# Designing a nanobody against a head decoration protein

The target is a head decoration protein from Pseudomonadota.

Target sequence: MTVLTQPPGMGDVLKYELNPNFTRESVTLLAGAAYPVGAVLGRITASGKYKLATSGGTDGAQTAAAVLLYAVDATAADASALVVTRGPAIVSKAALVFDATVDDPAKTVTKHGQLTALGIIPRDTA

Starting nanobody, numbered sequentially along the chain: QVQLQESGGGLVQAGGSLRLSCAASGTTGRIFVMGWYRQAPGKERELVASILDEGITSYADSVKGRFTISRDNAKNTVYLQMNSLKPEDTAVYYCAVDVLYDDDYDNAREYWGQGTQVTVSS

Structure prediction before any mutation:
């Protein structure tokens, strides 16, 4: 068994996309975190900024709204990011990254359902 | 060969409705995505709506709430119900399908209809 690690890339997360001009948007990520490729994001209603989608809460980010395509370091300040916000798109379940509040299989299934409602379909990959 | 037969275009007054249809035939692959694009004079072709074989839909923001896409998998037919039409919706509307061969996303093939004119008069 050989363990070779490289940082995840967009192709590890995004497996199918009908039309990137349709499915992708530029958004603002909320300062205070480094966001990895495959981060499942929610949109904060009051500001329109995105952060990791939470399980629970009422600010709007409790509903998954996007998947991050490229790693973005927003620890010091808000940062621009390219995300998939709608389908048709297929993403790898194993490559998705969740907020710490999404900490059991039922919460993960809920996030998968929220993404599926946008046409962003999580699937197992071989 | 894959053939796409479009119908339902025409001239309509603003506020009116049209229903576009597109039947696909001649494929041995799985018709994974069916959709409608439009191209207005002097503009680039844009995706209007899409629907997966599982029934999941996506819409351009400019048509949400007014247009509804549906498909009949038994007939390999996709429909676009266009309500509350505006002059800005005037365009040639193209049916397009993505066909998966061997259930391989890297082997998807895109096929296009010839287009049908929709004209919305004020």
């Amino acid at each position: 068994m050989t363990v070779l690690t490289q940082p995840p890339g967009m192709g590890d997360v995004l497996k199918y996309e009908l039309n990137p001009n349709f499915t992708r948007e530029s958004v603002t990520l909320l300062a205070g975190a480094a966001y990895p490729v495959g981060a499942v994001l929610g949109r904060i209603t009051a500001s329109g900024k995105y952060k990791l989608a939470t399980s629970g809460g009422t600010d709007g980010a409790q509903t998954a709204a996007a998947v991050l395509l490229y790693a973005v370091d927003a620890t010091a300040a808000d940062a621009s990011a390219l995300v998939v916000t709608r389908g048709p798109a297929i993403v790898s379940k194993a490559a998705l990254v969740f907020d710490a509040t999404v900490d059991d299989p039922a919460k993960t299934v809920t996030k998968h359902g929220q993404l599926t409602a946008l046409g962003i379909i999580p699937r197992d990959t071989a | 060969q894959v053939q796409l037969q479009e119908s339902g275009g025409g001239l309509v007054q603003a506020g009116g409705s049209l229903r576009l249809s597109c039947a696909a035939s001649g494929t041995t692959g799985r018709i994974f995505v069916m959709g409608w694009y439009r191209q207005a004079p002097g503009k680039e072709r844009e995706l209007v709506a899409s629907i997966l074989d599982e029934g999941i839909t996506s819409y351009a923001d400019s048509v949400k709430g007014r247009f509804t896409i549906s498909r009949d998998n038994a007939k390999n037919t996709v429909y676009l119900q266009m309500n509350s039409l505006k002059p800005e919706d005037t365009a040639v509307y193209y049916c397009a399908v993505d066909v998966l061969y061997d259930d391989d996303y890297d082997n998807a093939r895109e096929y296009w209809g010839q287009g049908t004119q929709v004209t919305v008069s004020s």

All structures and binding effects described here are computed predictions, and none has been measured.

## CDR2 and the surface around the target's P88

Q: The binder's S50 rests against the target's P88. How is S50R predicted to affect the bound state?

A: It is greatly destabilised, so the starting design remains the parent sequence, the best so far. The mutant has no reliable pose, perhaps because a long, charged arginine cannot fit where serine sat.

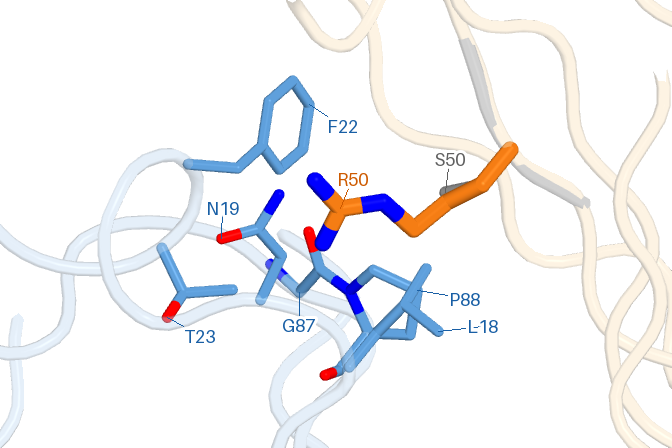
S50R overlaid on the parent's pose near target L18, F22 and P88, with the old side chain gray, the new one orange and target residues blue. Dashes in these pictures mark polar contacts in a single prediction; the text counts only contacts that most of the models share.

Q: The binder's L52 also touches target P88. Should L52F strengthen or weaken binding?

A: It is predicted to strengthen it greatly, and this mutant becomes the parent sequence. F52 keeps P88 and reaches the target's Y16, A89, I90 and I121. The broad ring probably covers a hydrophobic patch that leucine only skirts.

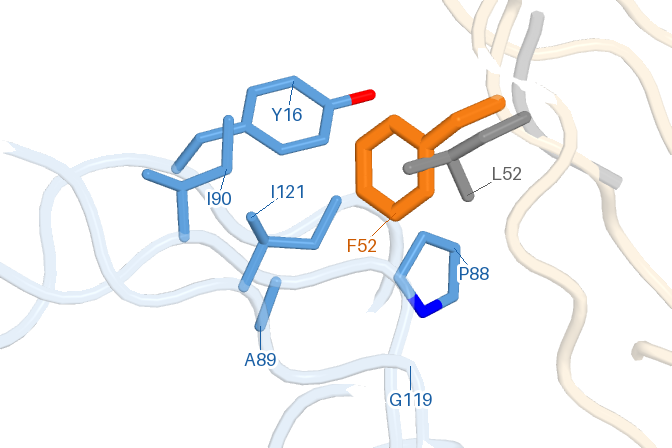
L52F with target Y16, P88, A89, I90 and I121.

Q: Binder F52 covers that patch, E54 forms a salt bridge with target R123, and D98 hydrogen-bonds to target Y16 and touches L18. Would you keep or drop a mutant combining F52Y, E54G and D98W?

A: Drop it; predicted binding suffers badly, and no dependable pose emerges. A buried hydroxyl, a lost salt bridge or tryptophan's bulk could each be responsible.

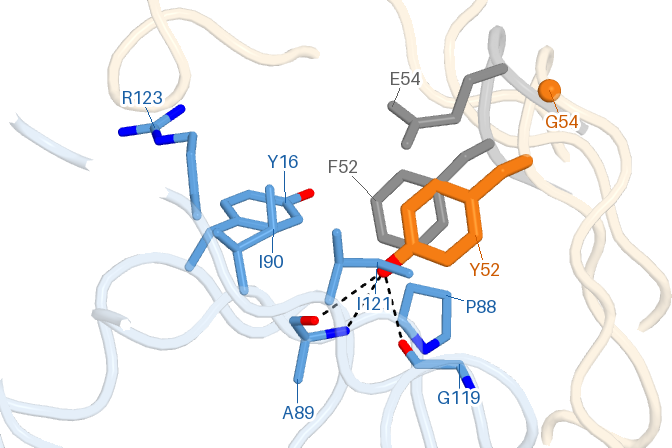
F52Y and E54G with target Y16, P88, I90 and R123.

## CDR3 and the flanks of CDR2

Q: The binder's D106 makes no lasting contact with the target. What does D106R do to the modelled bound state?

A: It is strongly destabilised, and the replacement is set aside. R106 grazes target K15, while binder V33 loses target P88 and binder D98 loses target L18. Repulsion from the lysine or a shifted loop may contribute.

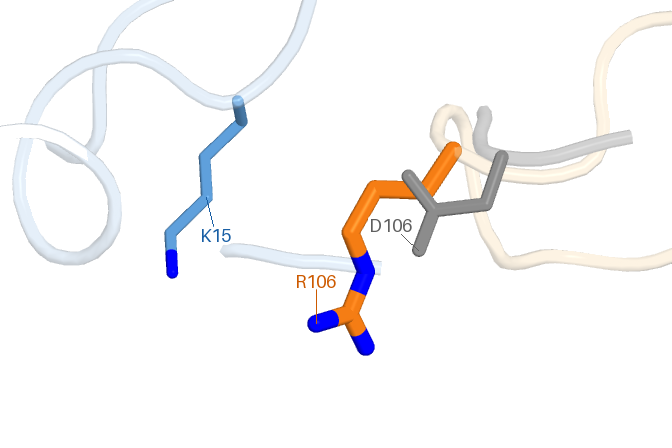
D106R with target K15.

Q: Binder S58 lies against target G87 and hydrogen-bonds to its backbone, D106 has no steady partner, and E110 brushes target L18. Do S58N, D106R and E110H together strengthen or weaken binding?

A: They are predicted to strengthen it, and all three enter the parent sequence. N58 contacts the target's F22, G87 and P88 and hydrogen-bonds to the backbones of both G87 and L118. H110 still only brushes L18, and R106 sits near the like-charged K15. Since D106R fares badly alone, the other replacements probably compensate. The amide's added hydrogen bond is a plausible reason, though S58N is not tested alone.

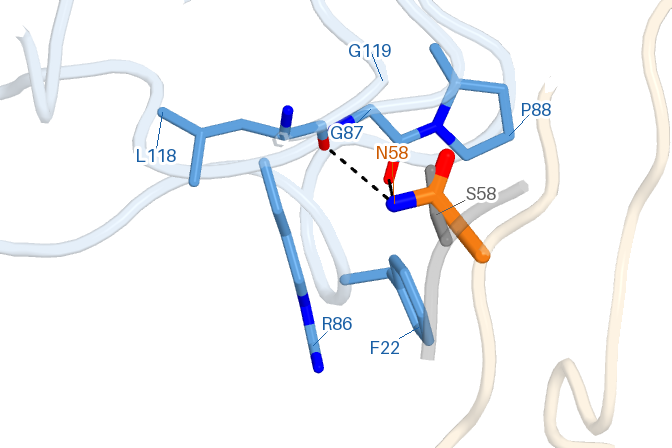
S58N with target F22, G87, P88 and L118.

Q: Binder D98 touches and hydrogen-bonds to target Y16, D103 has no steady contact, and R106 lies near target K15. Would you keep D98Y, D103H and R106W together?

A: Drop them; predicted binding falls sharply, with no trustworthy pose. An aromatic residue at 98 may again crowd Y16, but the three effects cannot be separated.

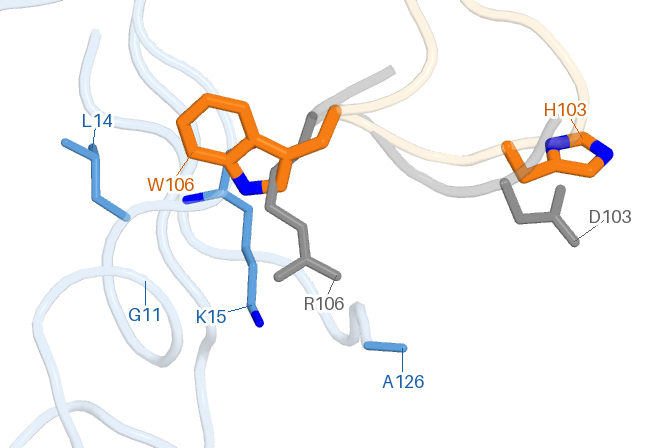
R106W and D103H overlaid on the parent's pose near target G11, L14, K15 and A126.

## Hydrophobic contacts from CDR1 and CDR2

Q: In the current parent sequence, F52 touches the target's Y16, P88, I90 and I121. How would you characterise the impact of F52W?

A: The predicted bound state is essentially unaltered, so F52 stays. W52 adds target A89, but binder I56 loses target T116 and I121, and binder N58 loses its hydrogen bond to target G87. The larger ring seems to gain contact at its neighbours' expense.

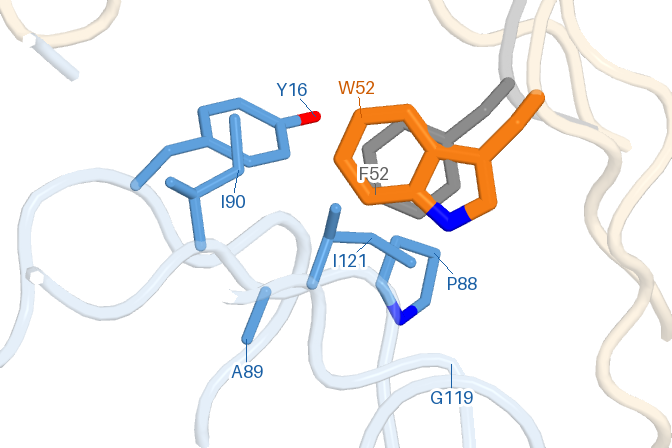
F52W with target Y16, P88, A89, I90 and I121.

Q: The binder's F32 leans on target Y16 and I90. Does F32L strengthen or weaken binding?

A: It is predicted to strengthen it, and L32 joins the parent sequence. Leucine touches the same residues, so the contacts do not explain the gain; it may simply fit more comfortably.

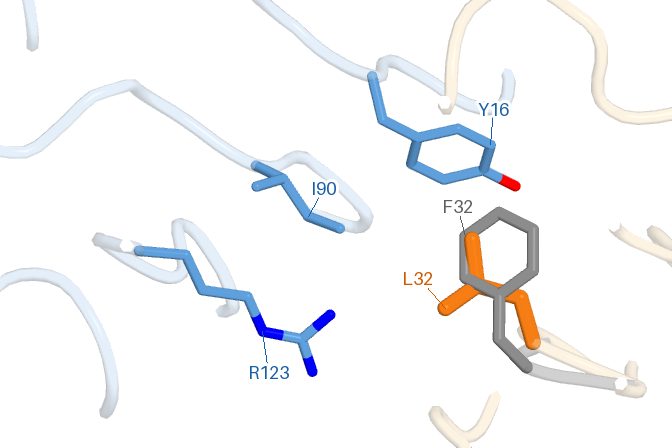
F32L with target Y16, I90 and R123.

Q: Next door, binder V33 contacts target Y16. Would you keep V33L or drop it?

A: Drop it; predicted binding suffers. L33 reaches target L18 and P88 as well as Y16, but more contact need not mean a better fit. The longer side chain may crowd this spot.

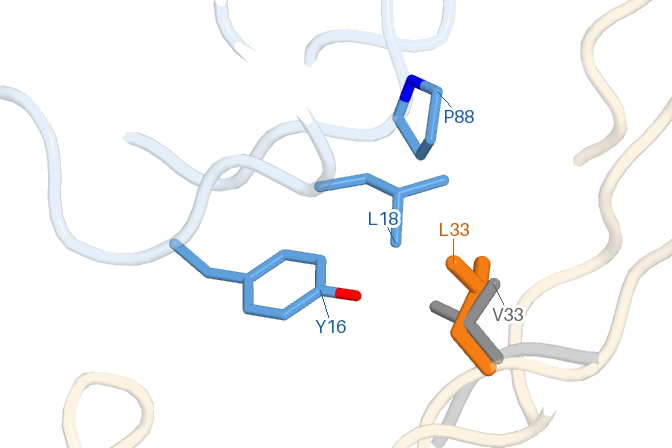
V33L with target Y16, L18 and P88.

Q: The binder's I56 sits against target T116 and I121. What effect is I56Q expected to have on the bound state?

A: It is greatly destabilised, so I56 stays. Q56 keeps I121 but loses T116. A flexible, polar amide is probably a poor substitute for a branched hydrocarbon here.

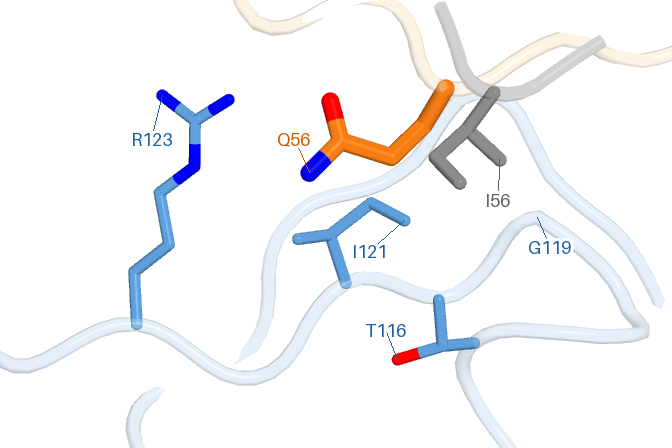
I56Q with target T116, G119, I121 and R123.

## Around the target's R123 and Y16

Q: Binder S50 skims target L18 and P88, E54 touches target I121 and pairs with R123, and D98 touches and hydrogen-bonds to target Y16. Do S50T, E54Y and D98Q together strengthen or weaken binding?

A: They are predicted to weaken it greatly and are discarded. T50 contacts P88, and Q98 keeps the Y16 hydrogen bond. Y54 lies against I121 and R123 without a salt bridge, and binder Y105 loses its hydrogen bond to R123. Those polar losses may matter, though no replacement is isolated.

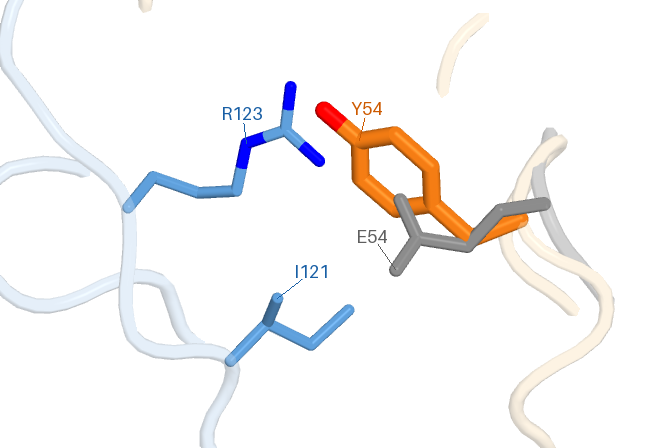
E54Y with target I121 and R123.

Q: Binder L32 rests on target Y16 and I90. Is L32E one to keep or drop?

A: Drop it; modelled binding weakens. E32 forms a salt bridge with target R123 but gives up both hydrophobic contacts. The new ion pair apparently does not repay that loss.

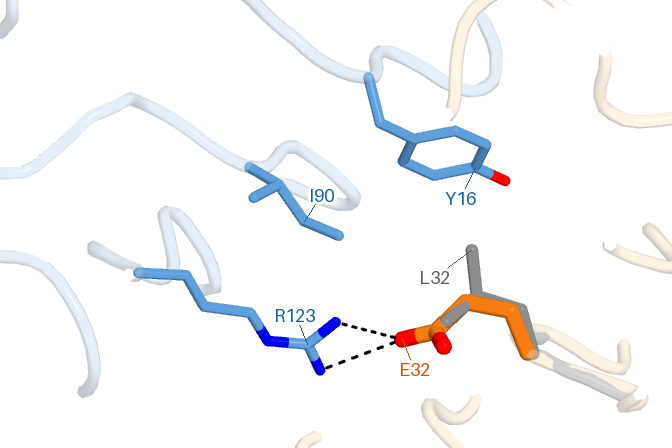
L32E with target Y16, I90 and R123.

Q: Binder S50 skims target L18 and P88, and I56 touches target T116 and I121. Binder Y105 lies against the target's K15, Y16, I90 and T125 and hydrogen-bonds to R123. How do S50Y, I56L and Y105R together affect the predicted bound state?

A: It is severely destabilised, with no credible pose, and the parent sequence stands. Bulk at 50, altered branching at 56 and a positive charge near K15 and R123 are all possible causes.

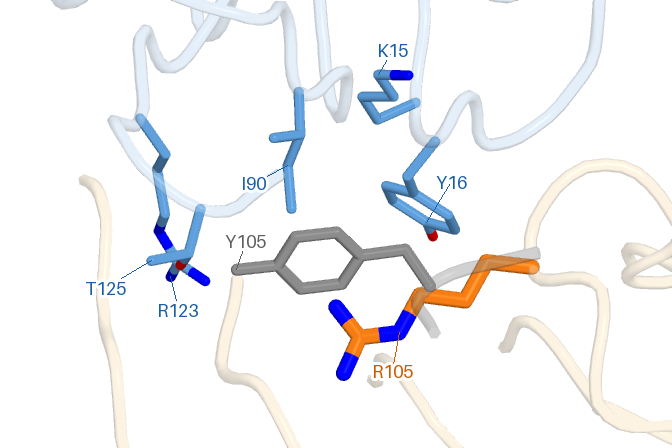
Y105R with target K15, Y16, I90, R123 and T125.

## The rim and the CDR2 patch

Q: The binder's Y59 only grazes target F22 and R86. Does Y59L strengthen or weaken binding?

A: Neither; predicted binding stays about the same, and Y59 is retained. L59 grazes the same residues, suggesting that the ring contributes little.

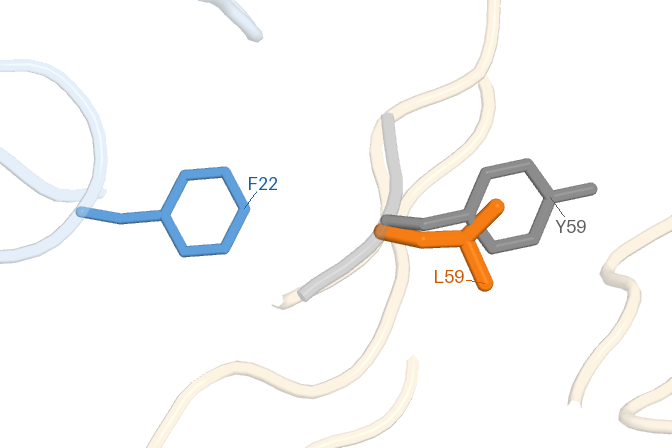
Y59L with target F22.

Q: Binder H110 lightly touches target L18. Would you keep H110Q?

A: Drop it; computed binding worsens. Q110 makes the same faint contact, so the interface offers no clear explanation.

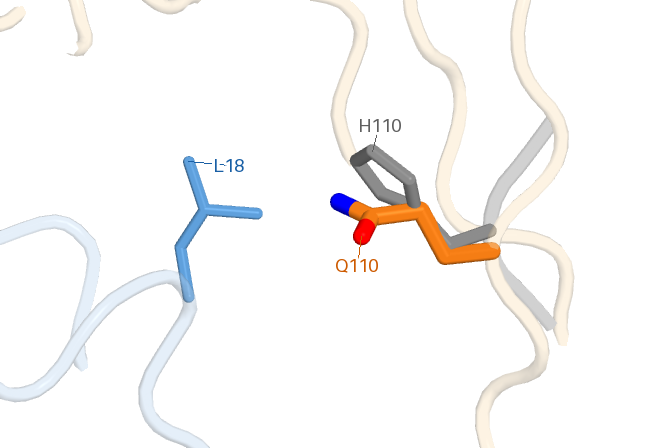
H110Q with target L18.

Q: Binder Y105 spans target K15, Y16, I90 and T125 and hydrogen-bonds to R123. What is the impact of Y105L on the bound state?

A: It is predicted to be about unchanged, and Y105 stays. L105 keeps K15, Y16 and I90 while losing T125 and the hydrogen bond. Nonpolar contact therefore seems to matter more here than the hydroxyl.

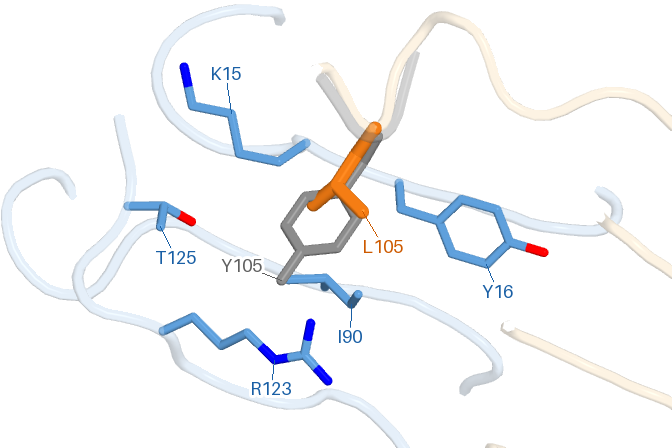
Y105L with target K15, Y16, I90, R123 and T125.

Q: Binder S50 skims target L18 and P88, F52 covers target Y16, P88, A89, I90 and I121, and E54 touches I121 and pairs with R123. Do S50M, F52H and E54W together strengthen or weaken binding?

A: They are predicted to weaken it greatly and are not kept. M50 presses on L18 and P88, H52 retains only P88 and I121, and W54 touches R123 without a salt bridge. Binder Y105 also loses its hydrogen bond to R123. Poorer hydrophobic coverage and lost polar pairing probably contribute, in unknown proportions.

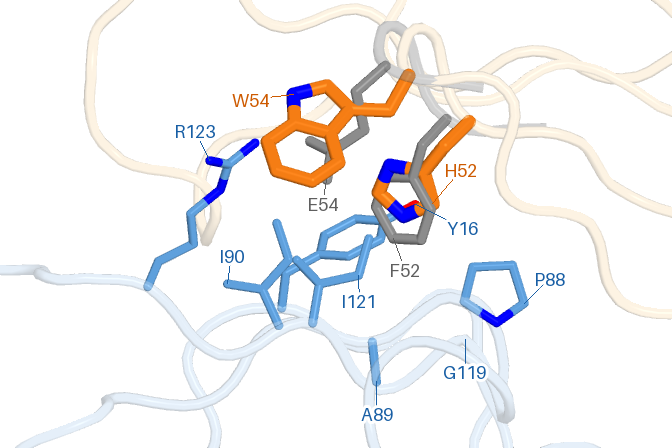
F52H and E54W with target Y16, P88, I90, I121 and R123.

## What this target wants from a binder

The best design carries F32L, L52F, S58N, D106R and E110H. It has a confidently modelled interface and is predicted to bind far better than the start.

Final sequence: QVQLQESGGGLVQAGGSLRLSCAASGTTGRILVMGWYRQAPGKERELVASIFDEGITNYADSVKGRFTISRDNAKNTVYLQMNSLKPEDTAVYYCAVDVLYDDDYRNARHYWGQGTQVTVSS

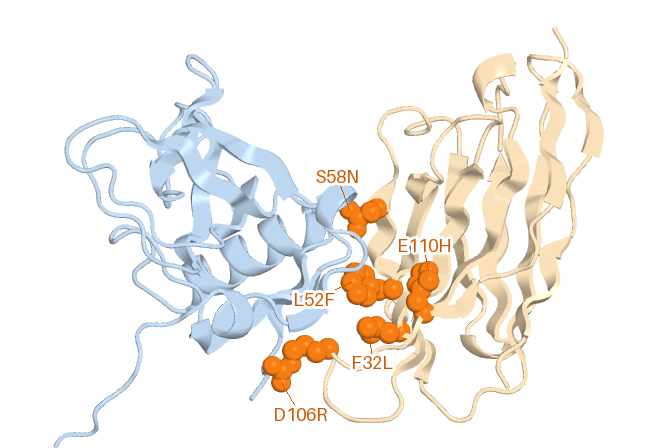
The final complex, with the target pale blue, the binder pale orange and side chains that differ from the start as orange spheres.

The predictions favor close-fitting hydrophobic cover of the target's Y16, P88, I90 and I121. On the binder, that means a large aromatic at 52, where phenylalanine suffices, with leucine at 32, valine at 33, isoleucine at 56 and tyrosine or leucine at 105.

The favored design also pairs binder D53 and E54 with target R123, D61 with target R86, D98 with target Y16, and N58 with the target backbone at G87 and L118, although none of these is tested alone. Histidine is preferred to glutamine at binder position 110, while 59 tolerates leucine.

The predictions argue against trading hydrophobic contacts for polar groups at 32 or 56, lengthening 33, or introducing R106 by itself. Every mutant that enlarges S50 or replaces E54 or D98 also fares badly, though among those replacements only S50R is tested in isolation.